The target is a polyprenyl synthetase family protein from Neoptera, a group of winged insects, and the sequence used may be just one domain of it. The binding site is mostly helical and mixes charged, polar and hydrophobic side chains.

Target sequence: MPGTMSAGTMRRLASSMQSTSTGSLPDYGAQIVDPYRLLEDDLHGIYEDIRSELERNTNQPELNTIATYYFDGQGKALRPMVAILMAKAVAMISEMIHSASLIHDDVIDQSDFRRGKPSVNVLWNHKKVAMAGDFILAVASMMIARLRSDEVTLVLSQVVTDLVQGEFMQLGSKETENERFAHYLTKTYRKTASLIANSVKAVALLSGADETTSELAFQYGRNLGLSFQLVDDLLDFVSSIQS

Starting minibinder: DISDLSEEEIDEEIEKIYERAKDYIEKVINGDVTKEEIEELIEEVVEFRDKALDFGDKELYKFATAIKTLFIIYLYNGNNEVVKEELRELLKYI

Here is the predicted structure of the unmutated complex.
């Protein structure tokens, strides 16, 4: 079974999800993190949700009784707990990469820079903001390393590469309307949808999904991100016309 | 002072920065660097990004930020072949 995770790996993931520690070194042995207590709200009701889905898909009482027999809340729900813990780690990394990207966009887009005319006061402020973006990316990079998955590291590193590649894309002067729309979609994927697509794929990979399922997860995330960005671009266009 | 540079001089500086960045990326890809050397390369990449801010060059700014991020991921991962693959992708654009 791919994706089997050691107790040490589970502890590292739980520690990264707790974000801050005020503890001293003596607390390490006495405060082993219990992931079930950490995830209590997320795990609450998962068996009832499973029972509801099973009941919704059959009107045969004996089949329903048999199918739901083990979803009575007495199990440890280990597999759901591990999946949620992994998804939370990836979600944190994803949101951190997103926020750092916005910070760096604000640095370069909000500058009054016209080829070499920054003010000293503006430059000093922008450097501190850029350093904050870099700090977020450095912490996200440490969290990626704690996952100890080369495949997830590749998938999340692709987001960084895609963001840059979107900036280098040029539209040719003789492009047809179909080529201009395809160019827009590829650029929009790299700029925005890549993060969602690769984050959903990373969760699938950490959950032990095979290549086919992981690719379906990627495509789902890609289409979702493209759809959201198309709506955002439409709303920005409508807002600029009304101003 | 950057305000004294002509547009042509700025373009020449940007081209020099891309060539030096290419050399740094290739050093990391080839494994010709120690951890301490990568940390030094990161500091120089930050200087490239500072110049990109001075020049108002959005593409160079984001390129330098991506290089820094990939070098940091490289430092924190024990097996870096997957990060090198993404660095090779960046080289295709310069």
């Amino acid at each position: 079974m791919p994706g089997t995770m050691s107790a040490g790996t589970m502890r590292r993931l739980a520690s990264s999800m707790q974000s801050t520690s005020t503890g001293s070194l003596p607390d390490y042995g006495a405060q082993i993190v219990d992931p079930y207590r950490l995830l209590e709200d997320d795990l609450h009701g998962i068996y009832e949700d499973i029972r509801s889905e099973l009941e919704r898909n059959t009107n045969q009482p004996e089949l329903n009784t048999i199918a739901t027999y083990y979803f009575d809340g007495q199990g440890k729900a280990l597999r759901p707990m591990v999946a949620i813990l992994m998804a939370k780690a990836v979600a944190m990394i994803s949101e951190m990469i997103h926020s750092a990207s916005l910070i760096h966009d604000d640095v370069i887009d909000q500058s009054d820079f016209r080829r070499g005319k920054p003010s000293v006061n503006v430059l000093w402020n922008h450097k501190k903001v850029a350093m904050a973006g870099d700090f977020i990316l450095a912490v996200a990079s440490m969290m990626i390393a704690r996952l100890r998955s080369d495949e997830v590291t590749l998938v999340l590193s692709q987001v960084v590469t895609d963001l840059v590649q979107g900036e280098f894309m040029q539209l040719g002067s003789k492009e047809t309307e179909n080529e201009r729309f395809a160019h827009y979609l590829t650029k929009t994927y790299r700029k925005t949808a890549s993060l969602i697509a690769n984050s959903v794929k990373a969760v699938a990979l950490l959950s032990g999904a095979d290549e086919t399922t992981s690719e379906l997860a990627f495509q789902y995330g890609r289409n979702l991100g493209l759809s959201f960005q198309l709506v955002d671009d439409l709303l920005d266009f409508v807002s600029s016309i009304q101003s | 002072d950057i305000s004294d540079l002509s547009e042509e001089e700025i373009d020449e500086e940007i081209e020099k920065i891309y060539e030096r960045a290419k050399d740094y990326i290739e050093k990391v890809i080839n494994g010709d660097v120690t951890k301490e050397e990568i940390e030094e390369l990161i500091e120089e990449v930050v200087e490239f990004r500072d110049k990109a801010l001075d020049f108002g060059d959005k593409e160079l700014y984001k390129f330098a930020t991506a290089i820094k991020t990939l070098f940091i991921i490289y430092l924190y991962n024990g097996n870096n072949e997957v990060v090198k693959e993404e660095l090779r992708e960046l080289l295709k654009y310069i």

All structures and binding effects here are computational predictions, not experimental measurements. The binder has 94 residues, so higher residue numbers always belong to the target. Each variant is built on the current lead, initially the starting design, and compared with it.

## Variant 1

Carrying Phe55Asp + Ala66Pro, the binder is predicted to bind less well than the current lead. Phe55 only grazes Arg115, and aspartate makes no lasting contact. Pro66, in helix 3, keeps alanine's contact with Val164 and adds Glu167, but the pose shifts and binder Lys58 loses its salt bridge to Asp109. Proline cannot donate a backbone hydrogen bond and may distort the helix.

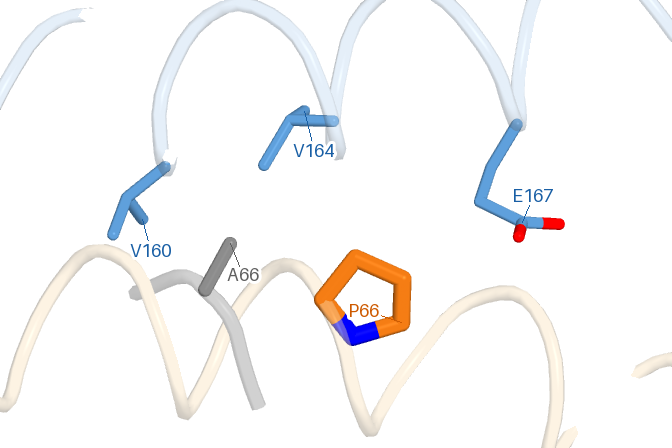
Ala66Pro beside Val160, Val164 and Glu167, with the old side chain gray, the new one orange and target residues blue. In every panel, a dashed line is a polar contact in that particular model; some don't hold up in repeat predictions, and the text doesn't count them.

## Variant 2

The Phe55Thr + Tyr61His variant seems, in the model, to bind far less strongly than the current lead. It cannot be placed reliably, so only the old contacts offer clues. Phe55 is peripheral, whereas Tyr61, in helix 3, hydrogen-bonds to His104 and rests against His104, Val107 and Ile108. The smaller, more polar histidine may cover that patch poorly.

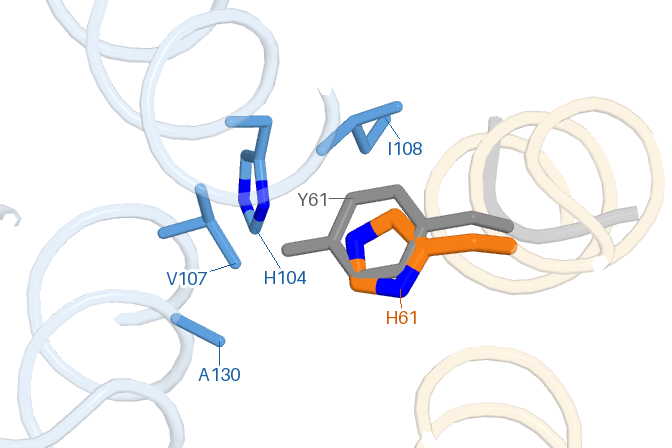
Tyr61His with target His104, Val107, Ile108 and Ala130.

## Variant 3

Once Leu53Val + Lys58Glu + Glu59Trp is in the sequence, predicted affinity is lower. In helix 2, the shorter Val53 leaves Val107 and Ile108 for His126. Glu58 gives up the salt bridge to Asp109, bringing negative charge to an acidic region. Trp59 adds contact with Val164, but binder Tyr18 and Phe63 both lose Phe168, perhaps crowded out by the large ring.

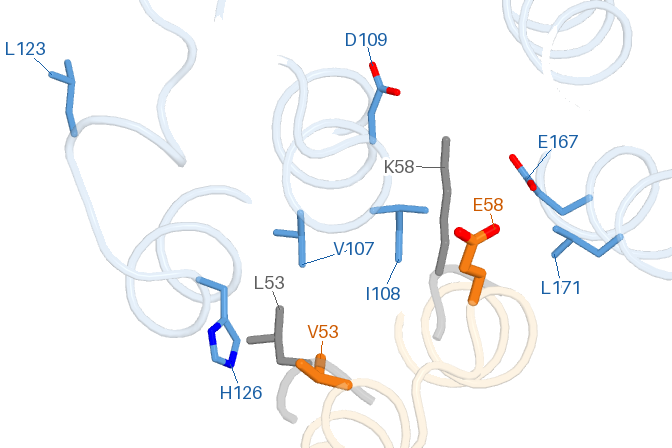
Lys58Glu and Leu53Val with target Val107, Ile108, Asp109 and His126.

## Variant 4

With Ile73Leu + Asn77Glu + Glu89Lys in place, the target is predicted to be engaged about as well as by the current lead. Leu73 keeps Ser141 and adds Ile144. In the loop after helix 3, Glu77 preserves the hydrogen bond to Thr153 but sits near the like-charged Asp150. Position 89 hardly reaches the target either way. Small gains and costs may cancel, and the lead stays.

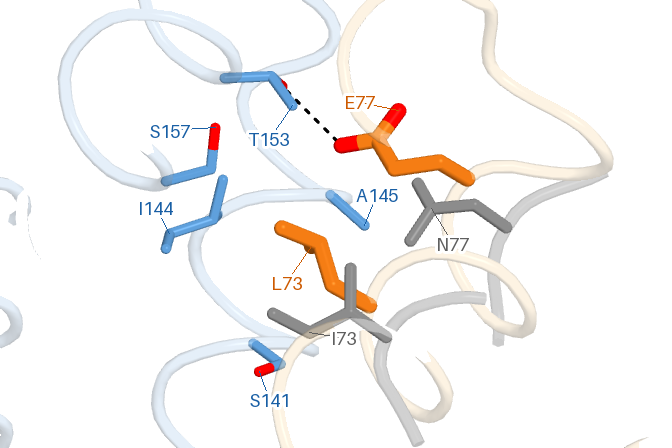
Ile73Leu and Asn77Glu with target Ser141, Ile144, Ala145 and Thr153.

## Variant 5

Within the binder, Leu53Gln + Glu86Tyr sharply decreases computed affinity. No trustworthy pose emerges. In the current lead, Leu53 covers Val107 and Ile108, a hydrophobic pair probably ill suited to polar glutamine. Glu86, in helix 4, lies along Leu154, Ser157 and Gln158 and hydrogen-bonds to Thr161. Either replacement could be responsible.

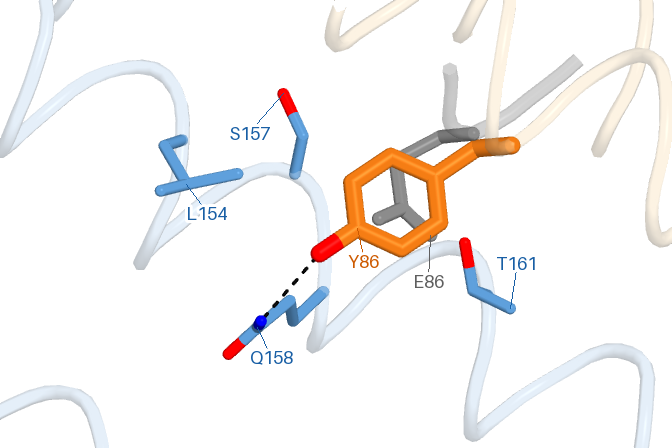
Glu86Tyr with target Leu154, Ser157, Gln158 and Thr161.

## Variant 6

The Ile2His + Lys62Tyr + Leu70Asn variant is compared with the current lead, and its predicted binding is worse. Position 2 loses only a glancing contact. Tyr62 trades salt bridges with Asp105 and Glu167 for a hydrogen bond to Asp105 and new packing on Ile108. Asn70 abandons Ser157 and Val160, and this loss of hydrophobic cover in helix 3 is a plausible cost.

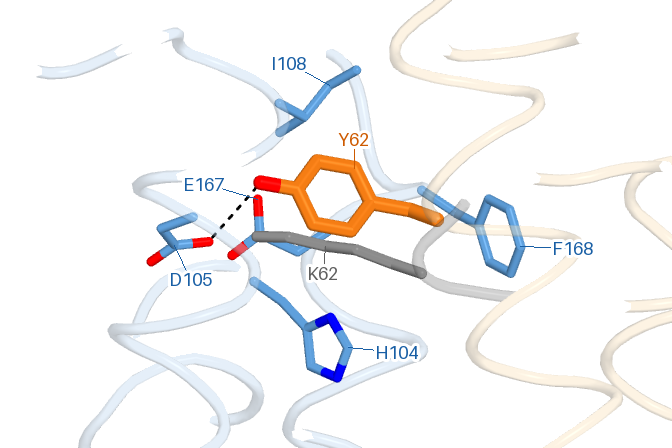
Lys62Tyr with target His104, Asp105, Ile108 and Glu167.

## Variant 7

Carrying Glu7His + Glu86Tyr, the binder is predicted to bind more weakly than the current lead. Position 7, in helix 1, has no lasting target contact in either form, which directs suspicion to position 86. Tyrosine keeps the packing on Leu154, Ser157 and Gln158 but misses the hydrogen bond to Thr161, suggesting that bulk cannot replace a well-placed polar group.

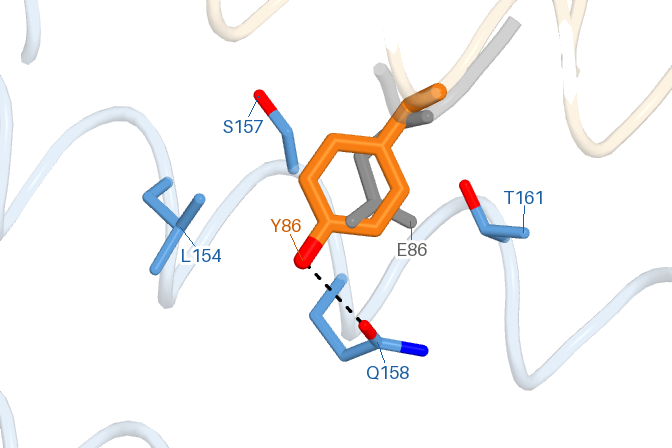
Glu86Tyr beside target Leu154, Ser157, Gln158 and Thr161.

## Variant 8

The Ile2His + Arg49His + Lys62Tyr variant appears in the calculations to bind less strongly than the current lead. His2 and Tyr62 behave much as before. In helix 2, His49 reduces the salt bridge with Asp134 to a hydrogen bond, while binder Leu53 loses Ile108 and Tyr61 loses Val107. Mostly neutral histidine is probably a poorer partner for aspartate than arginine is.

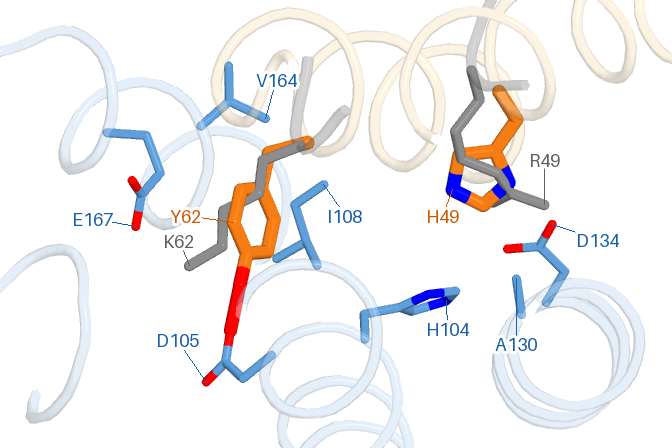
Lys62Tyr and Arg49His with target Asp105, Ile108, Asp134 and Glu167.

## Variant 9

Once Ile10Arg + Lys58Arg + Glu86Tyr is introduced, affinity is expected to be lower. Arg10 loses isoleucine's contact with Arg115, possibly through repulsion. Tyr86 hydrogen-bonds to Gln158 but again not to Thr161. Arg58 extends lysine's pairing with Asp109 to Asp105 and Glu167, which looks favorable, though any benefit is hidden in this combination.

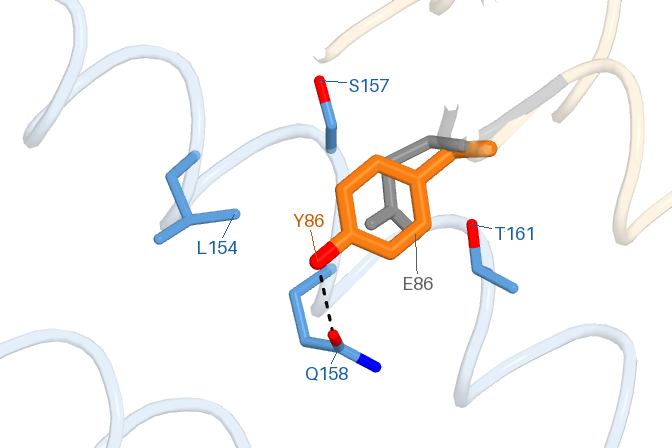
Glu86Tyr among target Leu154, Ser157, Gln158 and Thr161.

## Variant 10

With Lys58Arg + Thr65Val in place, the target is predicted to be engaged better than by the current lead. Arginine's broad charged group again bridges Asp105, Asp109 and Glu167, despite the nearby positive Lys191. Val65 rests on His104 as threonine does, with a methyl replacing the hydroxyl, and binder Asp54 gains a salt bridge to Lys127. Both changes may contribute, and both enter the lead.

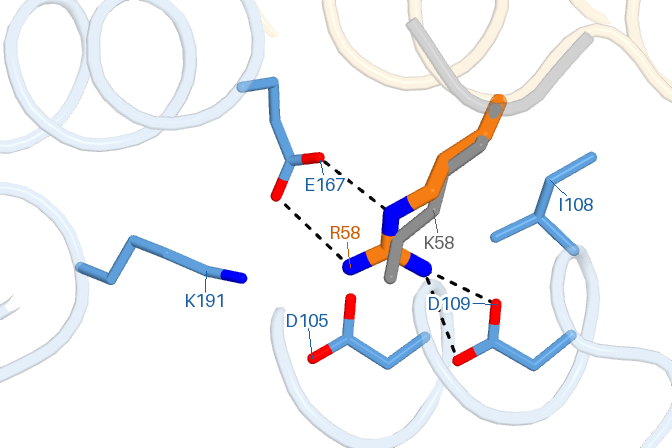
Lys58Arg with target Asp105, Ile108, Asp109, Glu167 and Lys191.

## Variant 11

Within the binder, Arg49Leu + Tyr76Phe greatly decreases predicted affinity. Phe76, at the end of helix 3, retains tyrosine's contact with Met142. Leu49, however, only brushes Asp134, and binder Tyr61 slips off Val107. The missing salt bridge is the likelier cause, consistent with the earlier histidine variant at position 49.

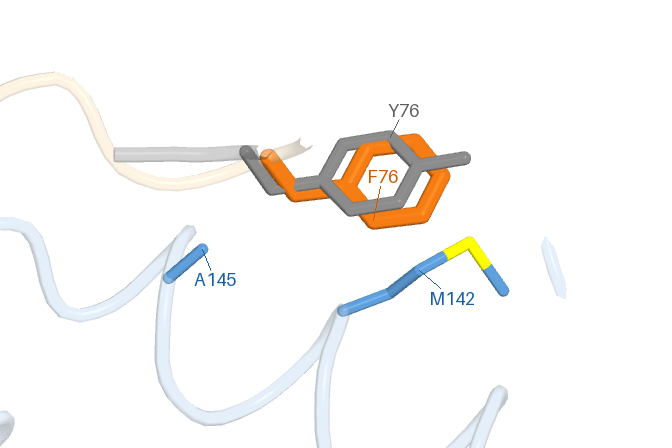
Tyr76Phe with target Met142 and Ala145.

## Variant 12

The Val46Thr + Tyr61Lys + Glu86Gln variant is set against the current lead, and its modelled binding is much worse. Thr46 gains only a slight touch on Asp134, and Gln86 hydrogen-bonds to both Gln158 and Thr161. Lys61 forms a salt bridge with Asp105 but loses Val107. A flexible charged chain probably cannot replace the ring here, since both variants lacking Tyr61 fare badly.

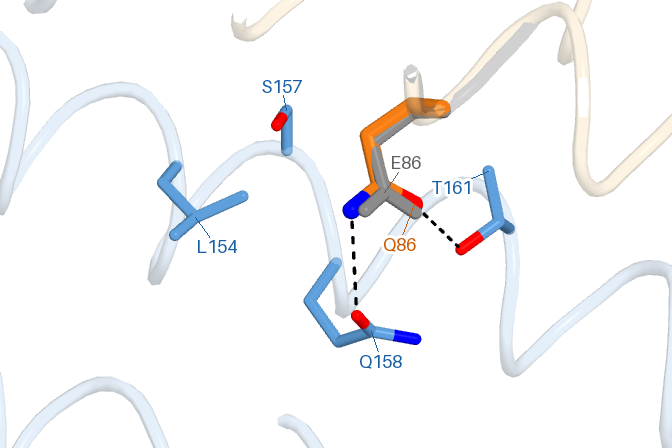
Glu86Gln with target Leu154, Ser157, Gln158 and Thr161.

## Variant 13

Carrying Val65Thr + Leu70Phe, the binder is predicted to be impaired relative to the current lead. The restored Thr65 still meets His104, and Phe70 meets Ser157 and Val160 just as leucine does, so these contacts do not explain the result. Elsewhere, binder Ala66 loses Val164 and Asp54 loses Lys127, hinting at a subtly altered fit.

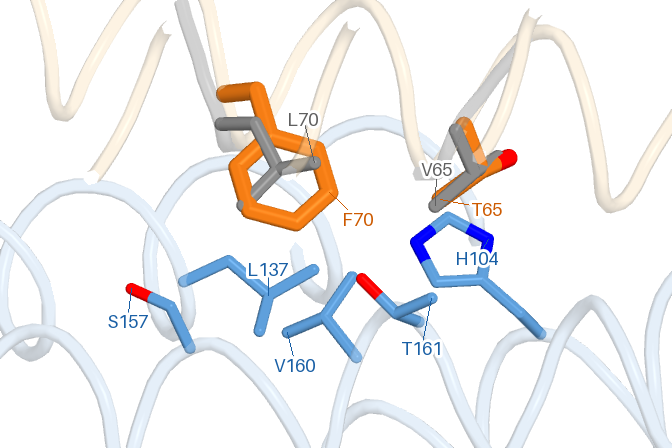
Leu70Phe and Val65Thr with target His104, Ser157 and Val160.

## Variant 14

The Lys62Phe + Tyr93Leu variant seems, by prediction, to bind more strongly than the current lead. Phe62 gives up lysine's salt bridges but lies against His104, Asp105, Ile108 and Glu167. Arg58 already pairs with both acids, which may free position 62 for packing. Near the end of helix 4, Leu93 keeps Gln165 and Phe168 and adds Val164. Both changes are carried forward.

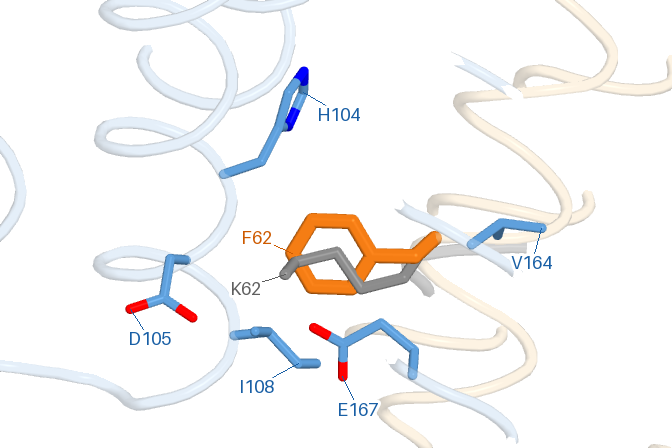
Lys62Phe with target His104, Asp105, Ile108 and Glu167.

## Variant 15

Once Arg58Val + Glu59Phe is in the sequence, computed affinity is far lower. Val58 keeps Ile108 but forfeits every salt bridge to the acidic cluster. Phe59 exchanges a hydrogen bond to Gln170 for wider packing, yet binder Tyr18 and Phe63 lose Phe168, as they do in the Trp59 variant. Extra hydrophobic contact apparently cannot repay these losses.

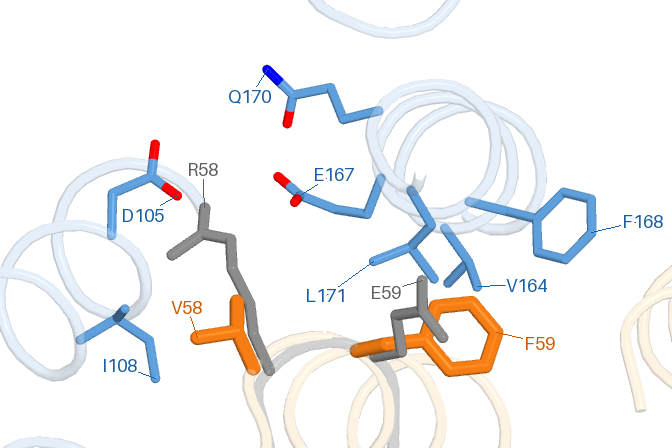
Arg58Val and Glu59Phe with target Asp105, Ile108, Glu167, Phe168 and Gln170.

## Variant 16

With Lys68Met + Ile72Trp + Glu86Gln in place, the target is expected to be engaged better than by the current lead. Met68 stays against Asp134 without lysine's salt bridge, while binder Arg49 still supplies one. Trp72 spreads across Asp134, Leu137 and Ala138, plausibly burying more surface. Gln86 keeps the hydrogen bond to Thr161 and adds one to Gln158, as suits an amide that can both donate and accept. The changes join the lead together, their separate effects unknown.

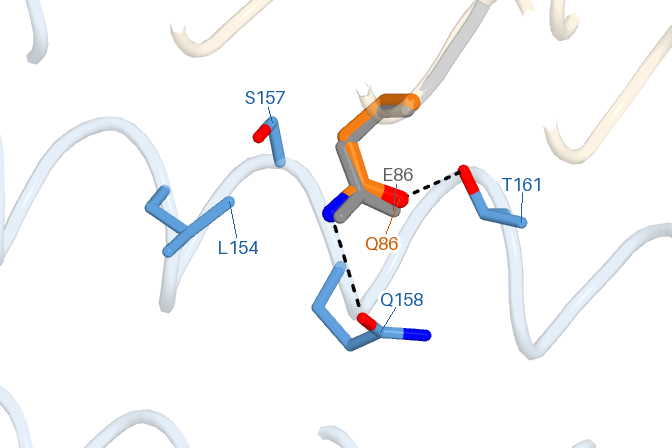
Glu86Gln beside target Leu154, Ser157, Gln158 and Thr161.

## Variant 17

Within the binder, Tyr76Phe + Val83Tyr + Leu90Ala leaves predicted affinity about unchanged. Phe76 keeps Ser141 and Met142 and also meets the target's N-terminal Gly3, Met5 and Thr9. Position 83 remains marginal, and Ala90 loses leucine's contact with Thr161. The tolerance of Phe76 here supports blaming Leu49 in the earlier pairing. The current lead is retained.

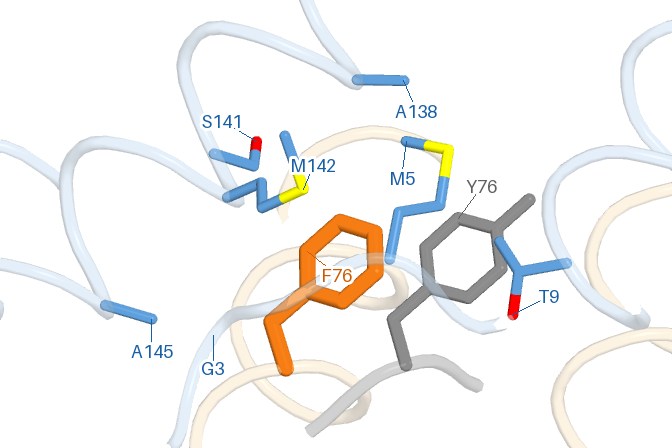
Tyr76Phe with target Gly3, Met5, Thr9, Ser141 and Met142.

## Variant 18

The Ala66Phe + Leu90Ile variant is weighed against the current lead, and its predicted binding is roughly equivalent. Phe66 reaches beyond Val164 to Val160 and Leu163, and Ile90 adds Val164 to its contact with Thr161. Meanwhile, binder Phe63 loses Val164 and Gln86 loses Leu154. Packing seems to be redistributed with no net gain, and neither change is kept.

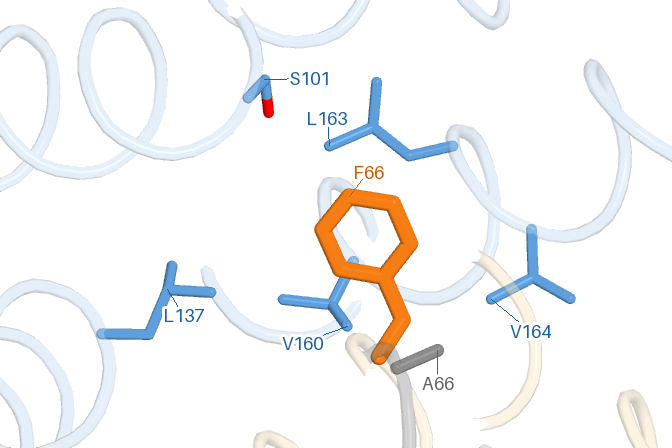
Ala66Phe with target Val160, Leu163 and Val164.

## What this target wants

The best design is variant 16, which differs from the start by Lys58Arg + Lys62Phe + Thr65Val + Lys68Met + Ile72Trp + Glu86Gln + Tyr93Leu. It is predicted to bind far better than the starting design, with a confidently modelled interface.

Final sequence: DISDLSEEEIDEEIEKIYERAKDYIEKVINGDVTKEEIEELIEEVVEFRDKALDFGDRELYFFAVAIMTLFWIYLYNGNNEVVKEQLRELLKLI

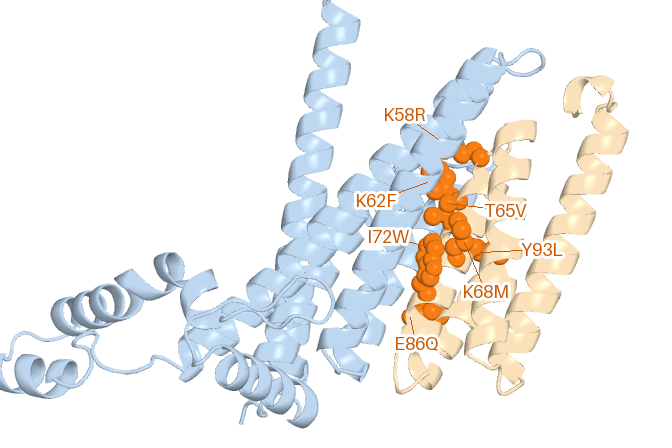
The final complex, with the target pale blue, the binder pale orange and side chains that differ from the start as orange spheres.

The predictions favor an interface centered on binder helix 3 and flanked by helices 2 and 4, although grouped changes make each residue's role an inference. Positive charge belongs at two positions: Arg58 facing Asp105, Asp109 and Glu167, and Arg49 facing Asp134. The patch formed by His104, Val107 and Ile108 suits aromatic and aliphatic side chains, supplied by Leu53, Tyr61, Phe62 and Val65. Farther along, the models favor Met68 and Trp72 around Asp134, Leu70 on Val160, and Leu93 against Val164 and Phe168. Position 86 suits a polar side chain that hydrogen-bonds to Thr161, such as glutamine.

The predictions argue against removing the positive charge at 49 or 58, replacing Tyr61, shortening Leu53 or making it polar, and swapping Leu70 for asparagine or phenylalanine. Large rings at 59, tyrosine at 62 or 86, and proline at 66 also appear only in variants predicted to bind less well.